# Shaping a nanobody against 2-oxoglutarate carboxylase

The starting design is a nanobody that lays its three CDR loops and part of its framework against a sequence from the large subunit of bacterial 2-oxoglutarate carboxylase.

Target sequence: MATEVTVPMVGKIVNVLCKVGDKVAEDDQIATLEAMKMEMPIPAPTGGVIKEILVSAGQEVDADQVLAIIE

Starting nanobody: QVQLVESGGGLVQAGGSLRLSCAASGLTSDIGLTGWFRQAPGKEREFVAAIDRRGIKYYADSVKGRFTISRDNSKNTQYLQMNSLKPEDTAVYYCAALPASSRSREDGFAYWGQGTQVTVSS

Every structure here is predicted, and every outcome is computed rather than measured. Numbering runs sequentially along each chain, without an antibody scheme.

The binder's framework residues Phe37 and Phe47 cover target Met38, with Phe47 also reaching Met40. In CDR1, Leu33 rests on target Pro8. In CDR2, Tyr58 lies across target Pro8, Met40, Ile42 and Pro43, while Arg54 hydrogen-bonds to target Thr6 and the Glu4 backbone. In CDR3, Leu98 meets target Met9, Phe109 meets target Met36, and Arg105 leans on target Val10 and forms a salt bridge with Glu60.

Each trial mutates the incumbent, the best binder design so far.

## CDR3 and the CDR2 tyrosines

Problem: What does Arg103Lys do in CDR3?

Solution: It ranks about the same. Both positively charged side chains only graze target Val10, and the starting design remains the incumbent.

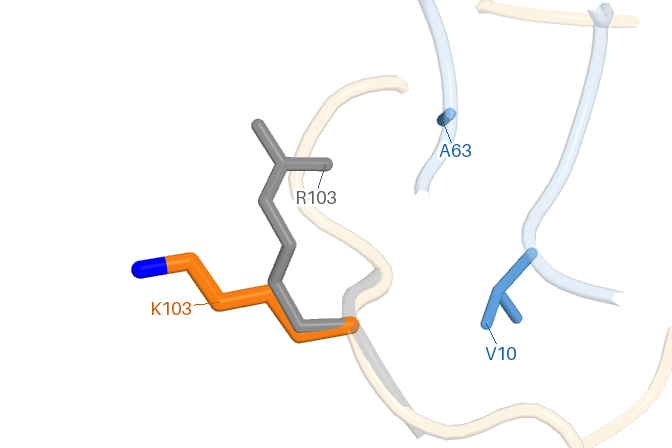
Arg103Lys near target Val10 and Ala63, with the old side chain gray, the new one orange and target residues blue. The close-ups each come from a single predicted structure, whose polar contacts are dashed; the discussion ignores those that don't recur across predictions.

Problem: How does Tyr58Phe + Arg105Trp + Phe109Trp fare?

Solution: It ranks lower. Phe58 loses target Met40, while Trp105 gives up the salt bridge to target Glu60 and scarcely reaches Val10. Trp109 still meets target Met36. These losses may contribute, but no single mutation can be blamed.

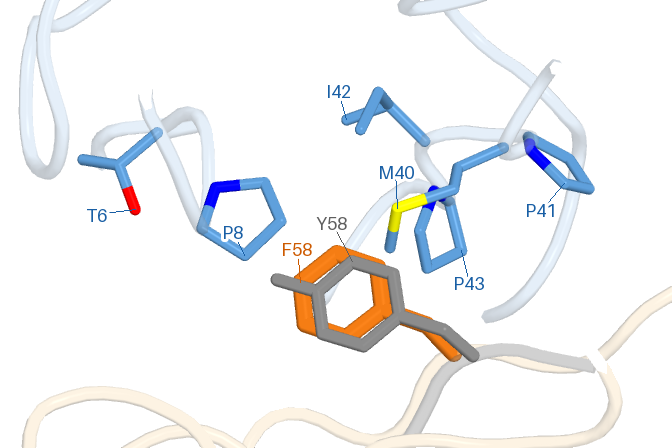
Tyr58Phe beside target Pro8, Met40, Ile42 and Pro43.

Problem: What comes of Asp52Glu + Leu98Val + Arg105Tyr?

Solution: The variant is a poorer predicted binder. Position 52 still skims target Pro8, and Val98 keeps target Met9. Tyr105 retains target Val10 but, being uncharged, cannot form the salt bridge to Glu60. That is the clearest contact change, though its effect is not isolated.

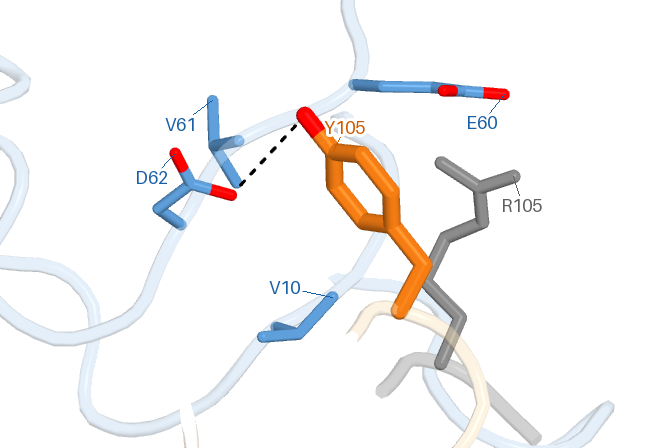
Arg105Tyr with target Val10, Glu60, Val61 and Asp62.

Problem: What happens with Tyr58Met alone?

Solution: It is predicted to be tolerated, without displacing the incumbent. Met58 keeps target Pro8 and Pro43 but lets go of Met40 and Ile42, and binder Arg105 slips off target Val10. A nonpolar side chain spanning the prolines may be enough here.

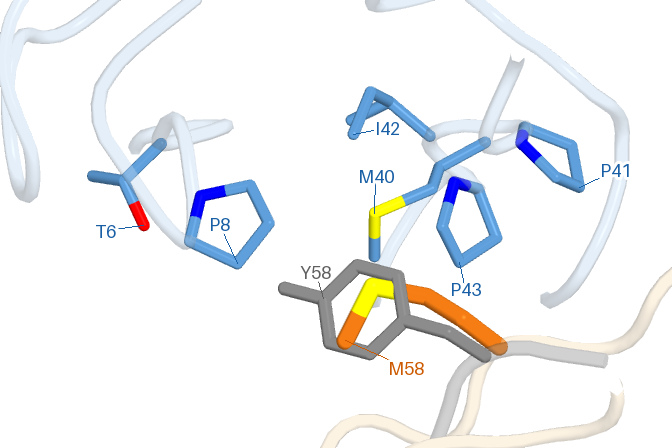
Tyr58Met among target Pro8, Met40, Ile42 and Pro43.

Problem: Where does Tyr58Asp + Tyr59Phe + Phe109Tyr rank?

Solution: It ranks far worse. The complex cannot be placed reliably, so its contacts are unknown. Putting a short, charged aspartate where Tyr58 covers a hydrophobic target patch is a plausible cause, although the other mutations may share responsibility.

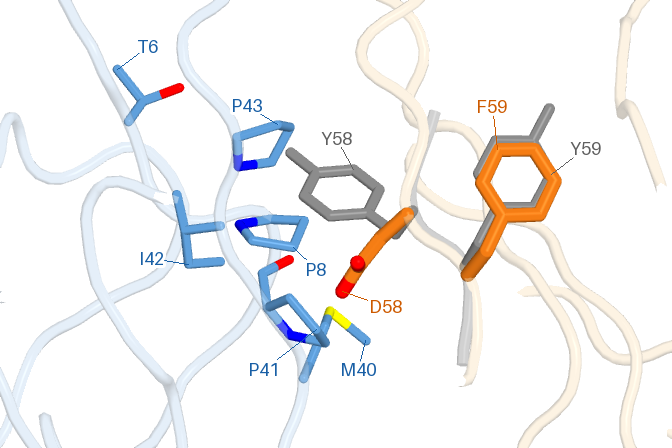
Tyr58Asp + Tyr59Phe laid onto the earlier design's pose, near target Pro8, Met40, Pro41 and Pro43.

Problem: What is the effect of Phe109Val?

Solution: It is predicted to be damaging. The phenylalanine ring rests against target Met36, whereas valine finds no stable partner. The small, branched side chain may fit this part of CDR3 poorly.

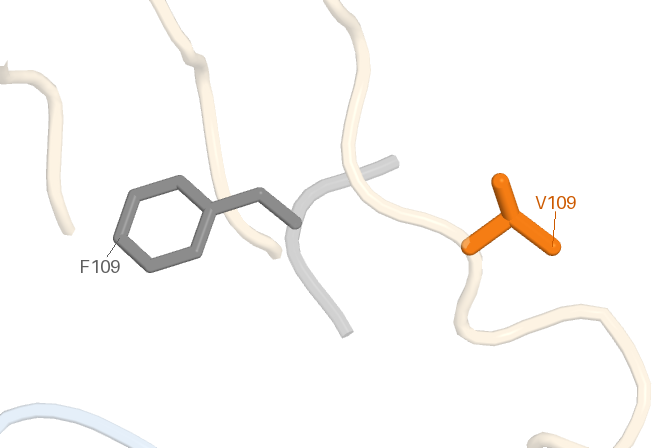
Phe109Val, with the old binder laid onto the new pose and no target residue close enough to draw.

Problem: How does Leu98Ile + Arg105Met + Gly108Ser compare?

Solution: It ranks level with the incumbent and is not kept. Ile98 touches target Met36 as well as Met9, and binder Trp112 also gains Met36, while Ser108 loses glycine's faint contact with it. Met105 lies along target Val10 and Gly11 without the Glu60 salt bridge. That bridge thus seems dispensable here, perhaps because added nonpolar contact compensates.

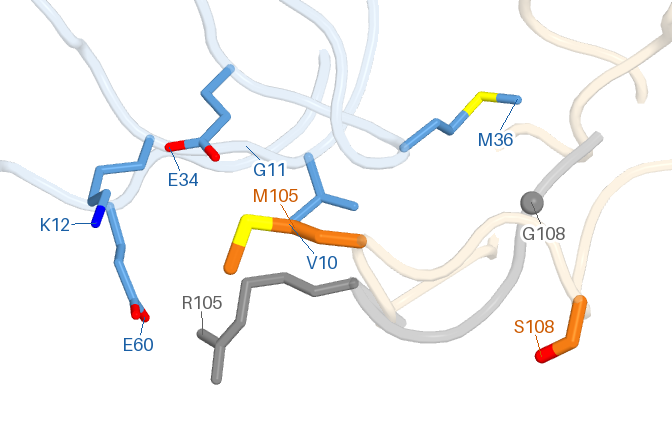
Arg105Met + Gly108Ser with target Val10, Gly11, Met36 and Glu60.

## Around the CDR2 and CDR3 loops

Problem: What follows from Tyr59Leu?

Solution: The rank is essentially unchanged. Either side chain merely brushes target Pro41, suggesting that the interface asks little of this ring.

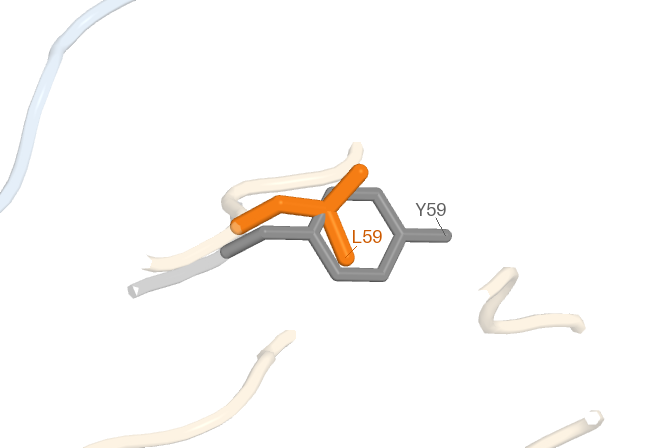
Tyr59Leu, with no target residue near enough to draw.

Problem: And Pro99Leu, in CDR3?

Solution: It is predicted to be tolerated. Neither residue holds a contact with the target, and the loop apparently manages without proline's rigidity.

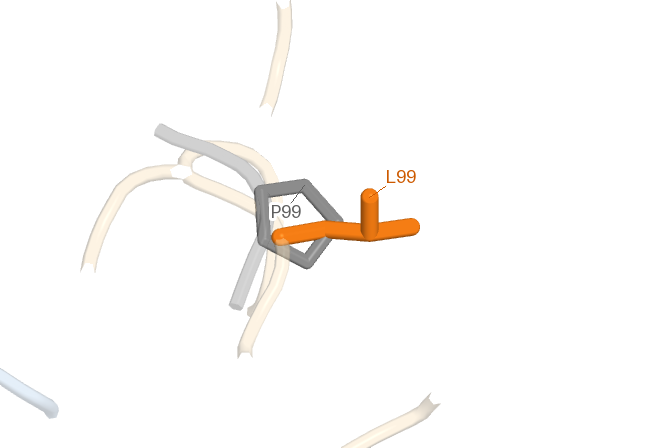
Pro99Leu, with no target residue within drawing distance.

Problem: What does Arg54Asn + Lys57Arg + Ser102Glu change?

Solution: The design ranks about the same. Asn54 loses the hydrogen bonds to target Glu4 and Thr6, Arg57 stays at the fringe of target Pro43, and position 102 remains unengaged. Meanwhile, binder Arg103 gains a salt bridge with target Asp64, which may offset the loss.

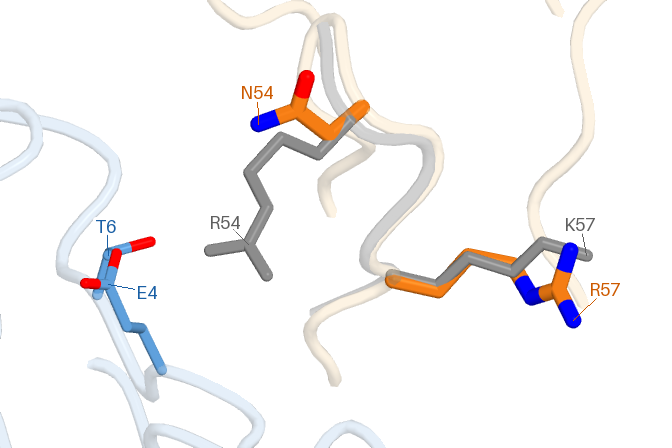
Arg54Asn + Lys57Arg with target Glu4 and Thr6.

Problem: How does Leu98Glu turn out?

Solution: It is neither a better nor a poorer predicted binder. Glutamate gives up leucine's hydrophobic contact with target Met9, while binder Arg53 gains a salt bridge to target Asp64. Either these balance or the leucine contact matters little.

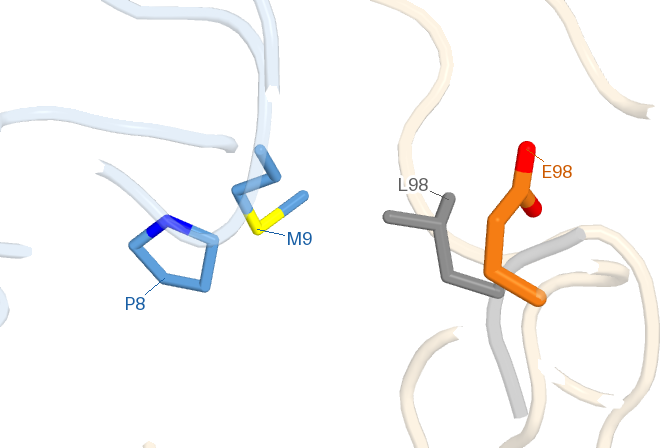
Leu98Glu beside target Pro8 and Met9.

Problem: What about Phe109Leu?

Solution: It ranks alongside the incumbent. Leu109 loses target Met36 and binder Arg105 leaves target Val10, but binder Arg53 again pairs with target Asp64. Since valine also loses Met36, that contact alone cannot explain their different outcomes. Leucine's larger size or the new salt bridge may make the difference.

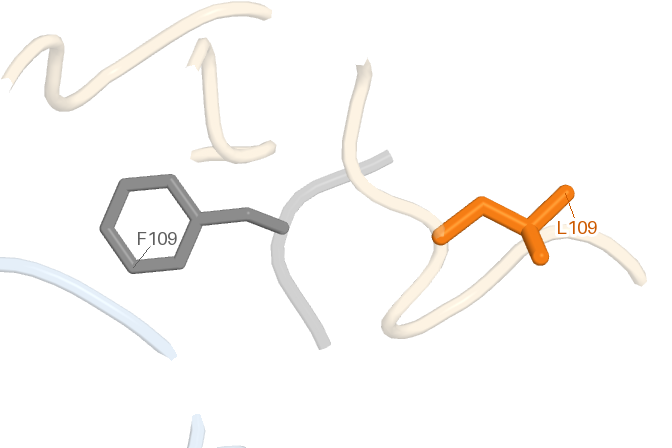
Phe109Leu, with the old binder overlaid on the new pose and no target residue close enough to show.

Problem: Where does Ile56Asp leave the design?

Solution: It ranks lower, so the starting design is still the incumbent. Ile56 lightly touches target Pro43 and Pro45, while Asp56 grazes target Thr6 and Pro45. A carboxylate is costly to strip of water and probably suits this proline-rich surface poorly.

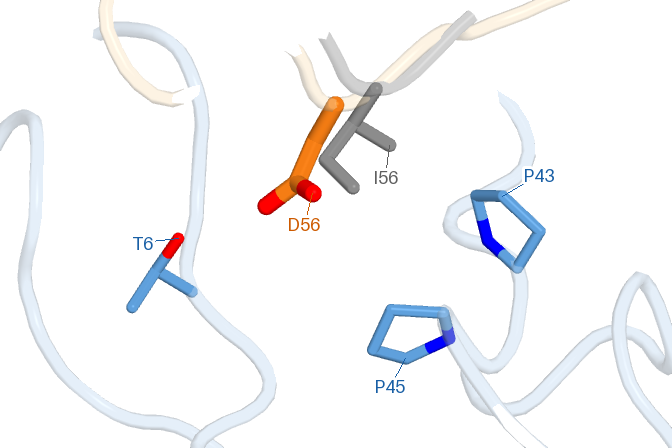
Ile56Asp near target Thr6, Pro43 and Pro45.

## The target loops around Pro8 and Asp64

Problem: What does Gly32His do in CDR1?

Solution: It ranks higher and becomes the incumbent. Glycine has no lasting target contact, whereas histidine hydrogen-bonds to the backbone of target Pro8. Binder Arg53 also gains the salt bridge to target Asp64, while Leu98 and Arg105 loosen from target Met9 and Val10, respectively. The new polar anchors appear to outweigh the lost packing.

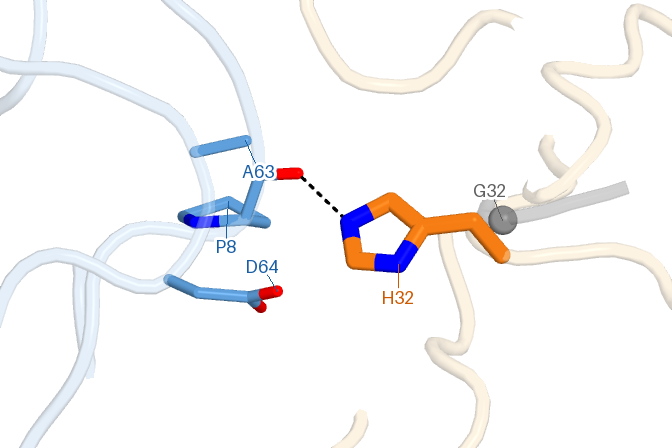
Gly32His with target Pro8, Ala63 and Asp64.

Problem: With His32 in place, how does Leu98Phe fare?

Solution: It is a far poorer predicted binder and is dropped. Leu98 now only skims target Met9, whereas Phe98 presses against both Met9 and Met36. However, binder Phe109 loses the contact with Met9 that it has in the incumbent. The rings may compete for space, so extra contact at one position need not improve the interface.

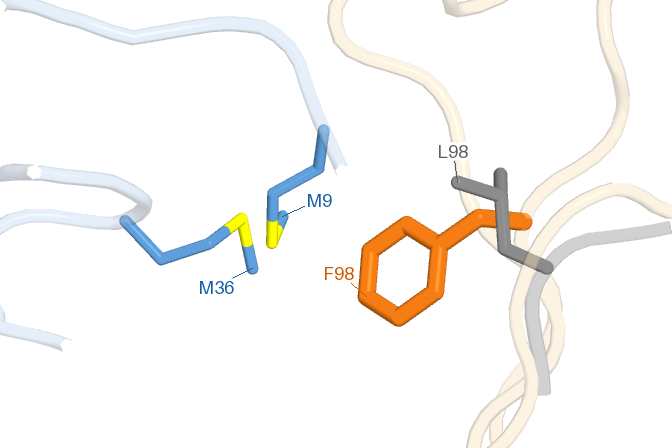
Leu98Phe beside target Met9 and Met36.

Problem: What does Arg103Lys do in the His32 design?

Solution: It is predicted to be advantageous and is carried forward. In this background, Arg103 touches target Ala63 and forms a salt bridge with Asp64. Lysine preserves both and also nestles against Asp64. The same swap is neutral in the starting design, suggesting that lysine's slimmer tip helps only once this position engages the target loop.

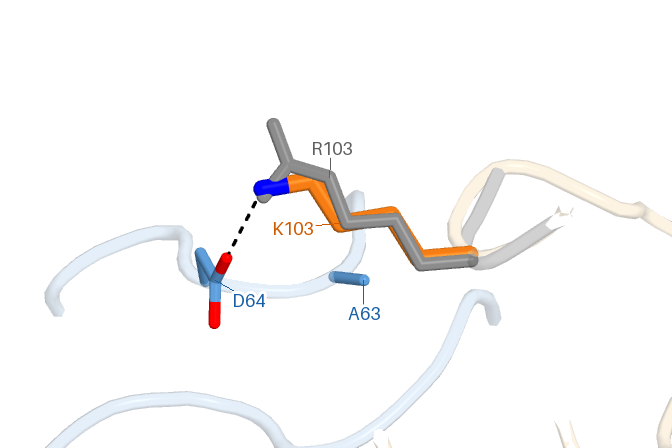
Arg103Lys with target Ala63 and Asp64.

Problem: What results from Lys57Arg + Ser102Glu + Ser104Asn?

Solution: It ranks better, and all three mutations are kept. Ser104 hardly reaches target Val10, but Asn104 fits against Val10 and Asp62 and hydrogen-bonds to the Ala63 backbone. Position 57 still only brushes target Pro43, and position 102 has no stable contact. The longer, polar asparagine is the likeliest contributor, although it is never tested alone.

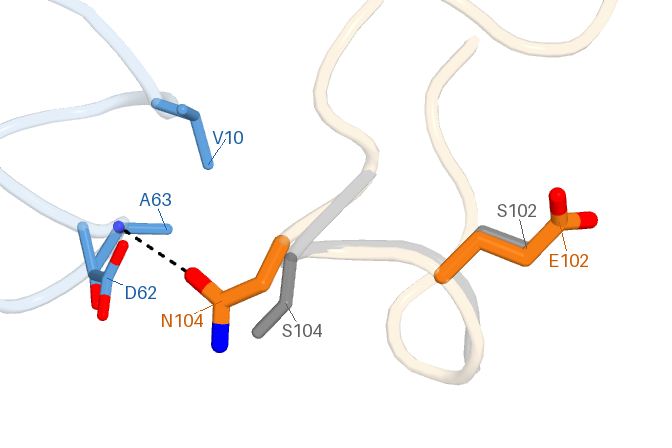
Ser104Asn + Ser102Glu with target Val10, Asp62 and Ala63.

## The whole interface

The best design carries Gly32His + Lys57Arg + Ser102Glu + Arg103Lys + Ser104Asn. It ranks far higher than the start, and its interface is predicted with confidence.

Final nanobody: QVQLVESGGGLVQAGGSLRLSCAASGLTSDIHLTGWFRQAPGKEREFVAAIDRRGIRYYADSVKGRFTISRDNSKNTQYLQMNSLKPEDTAVYYCAALPASEKNREDGFAYWGQGTQVTVSS

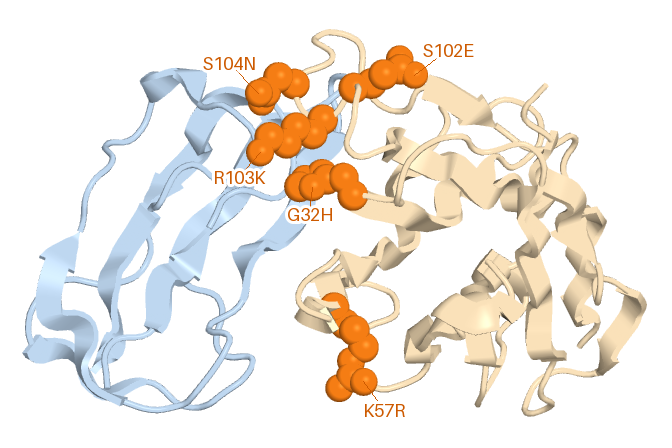
The final complex, with the target pale blue, the binder pale orange and side chains that differ from the start as orange spheres.

The predictions favor a hydrophobic center. Binder Phe37, Phe47 and Phe109 together cover target Met9, Met36, Met38 and Met40, while Leu33, Ile56 and Tyr58 cover target Pro8, Pro43 and Pro45. Methionine at 58 and leucine at 109 are tolerated in the starting design.

Around that center, they favor polar partners for the target's loops: histidine at 32 for the Pro8 backbone, lysine at 103 for Asp64 once His32 is present, and probably asparagine at 104 for the Ala63 backbone. Binder Arg54 keeps its hydrogen bonds to target Glu4 and Thr6, though it may be replaceable.

They disfavor aspartate at 56 and probably at 58, valine at 109, and phenylalanine at 98 alongside His32. Aromatic residues at 105 are also suspect, though they appear only in combination with other mutations.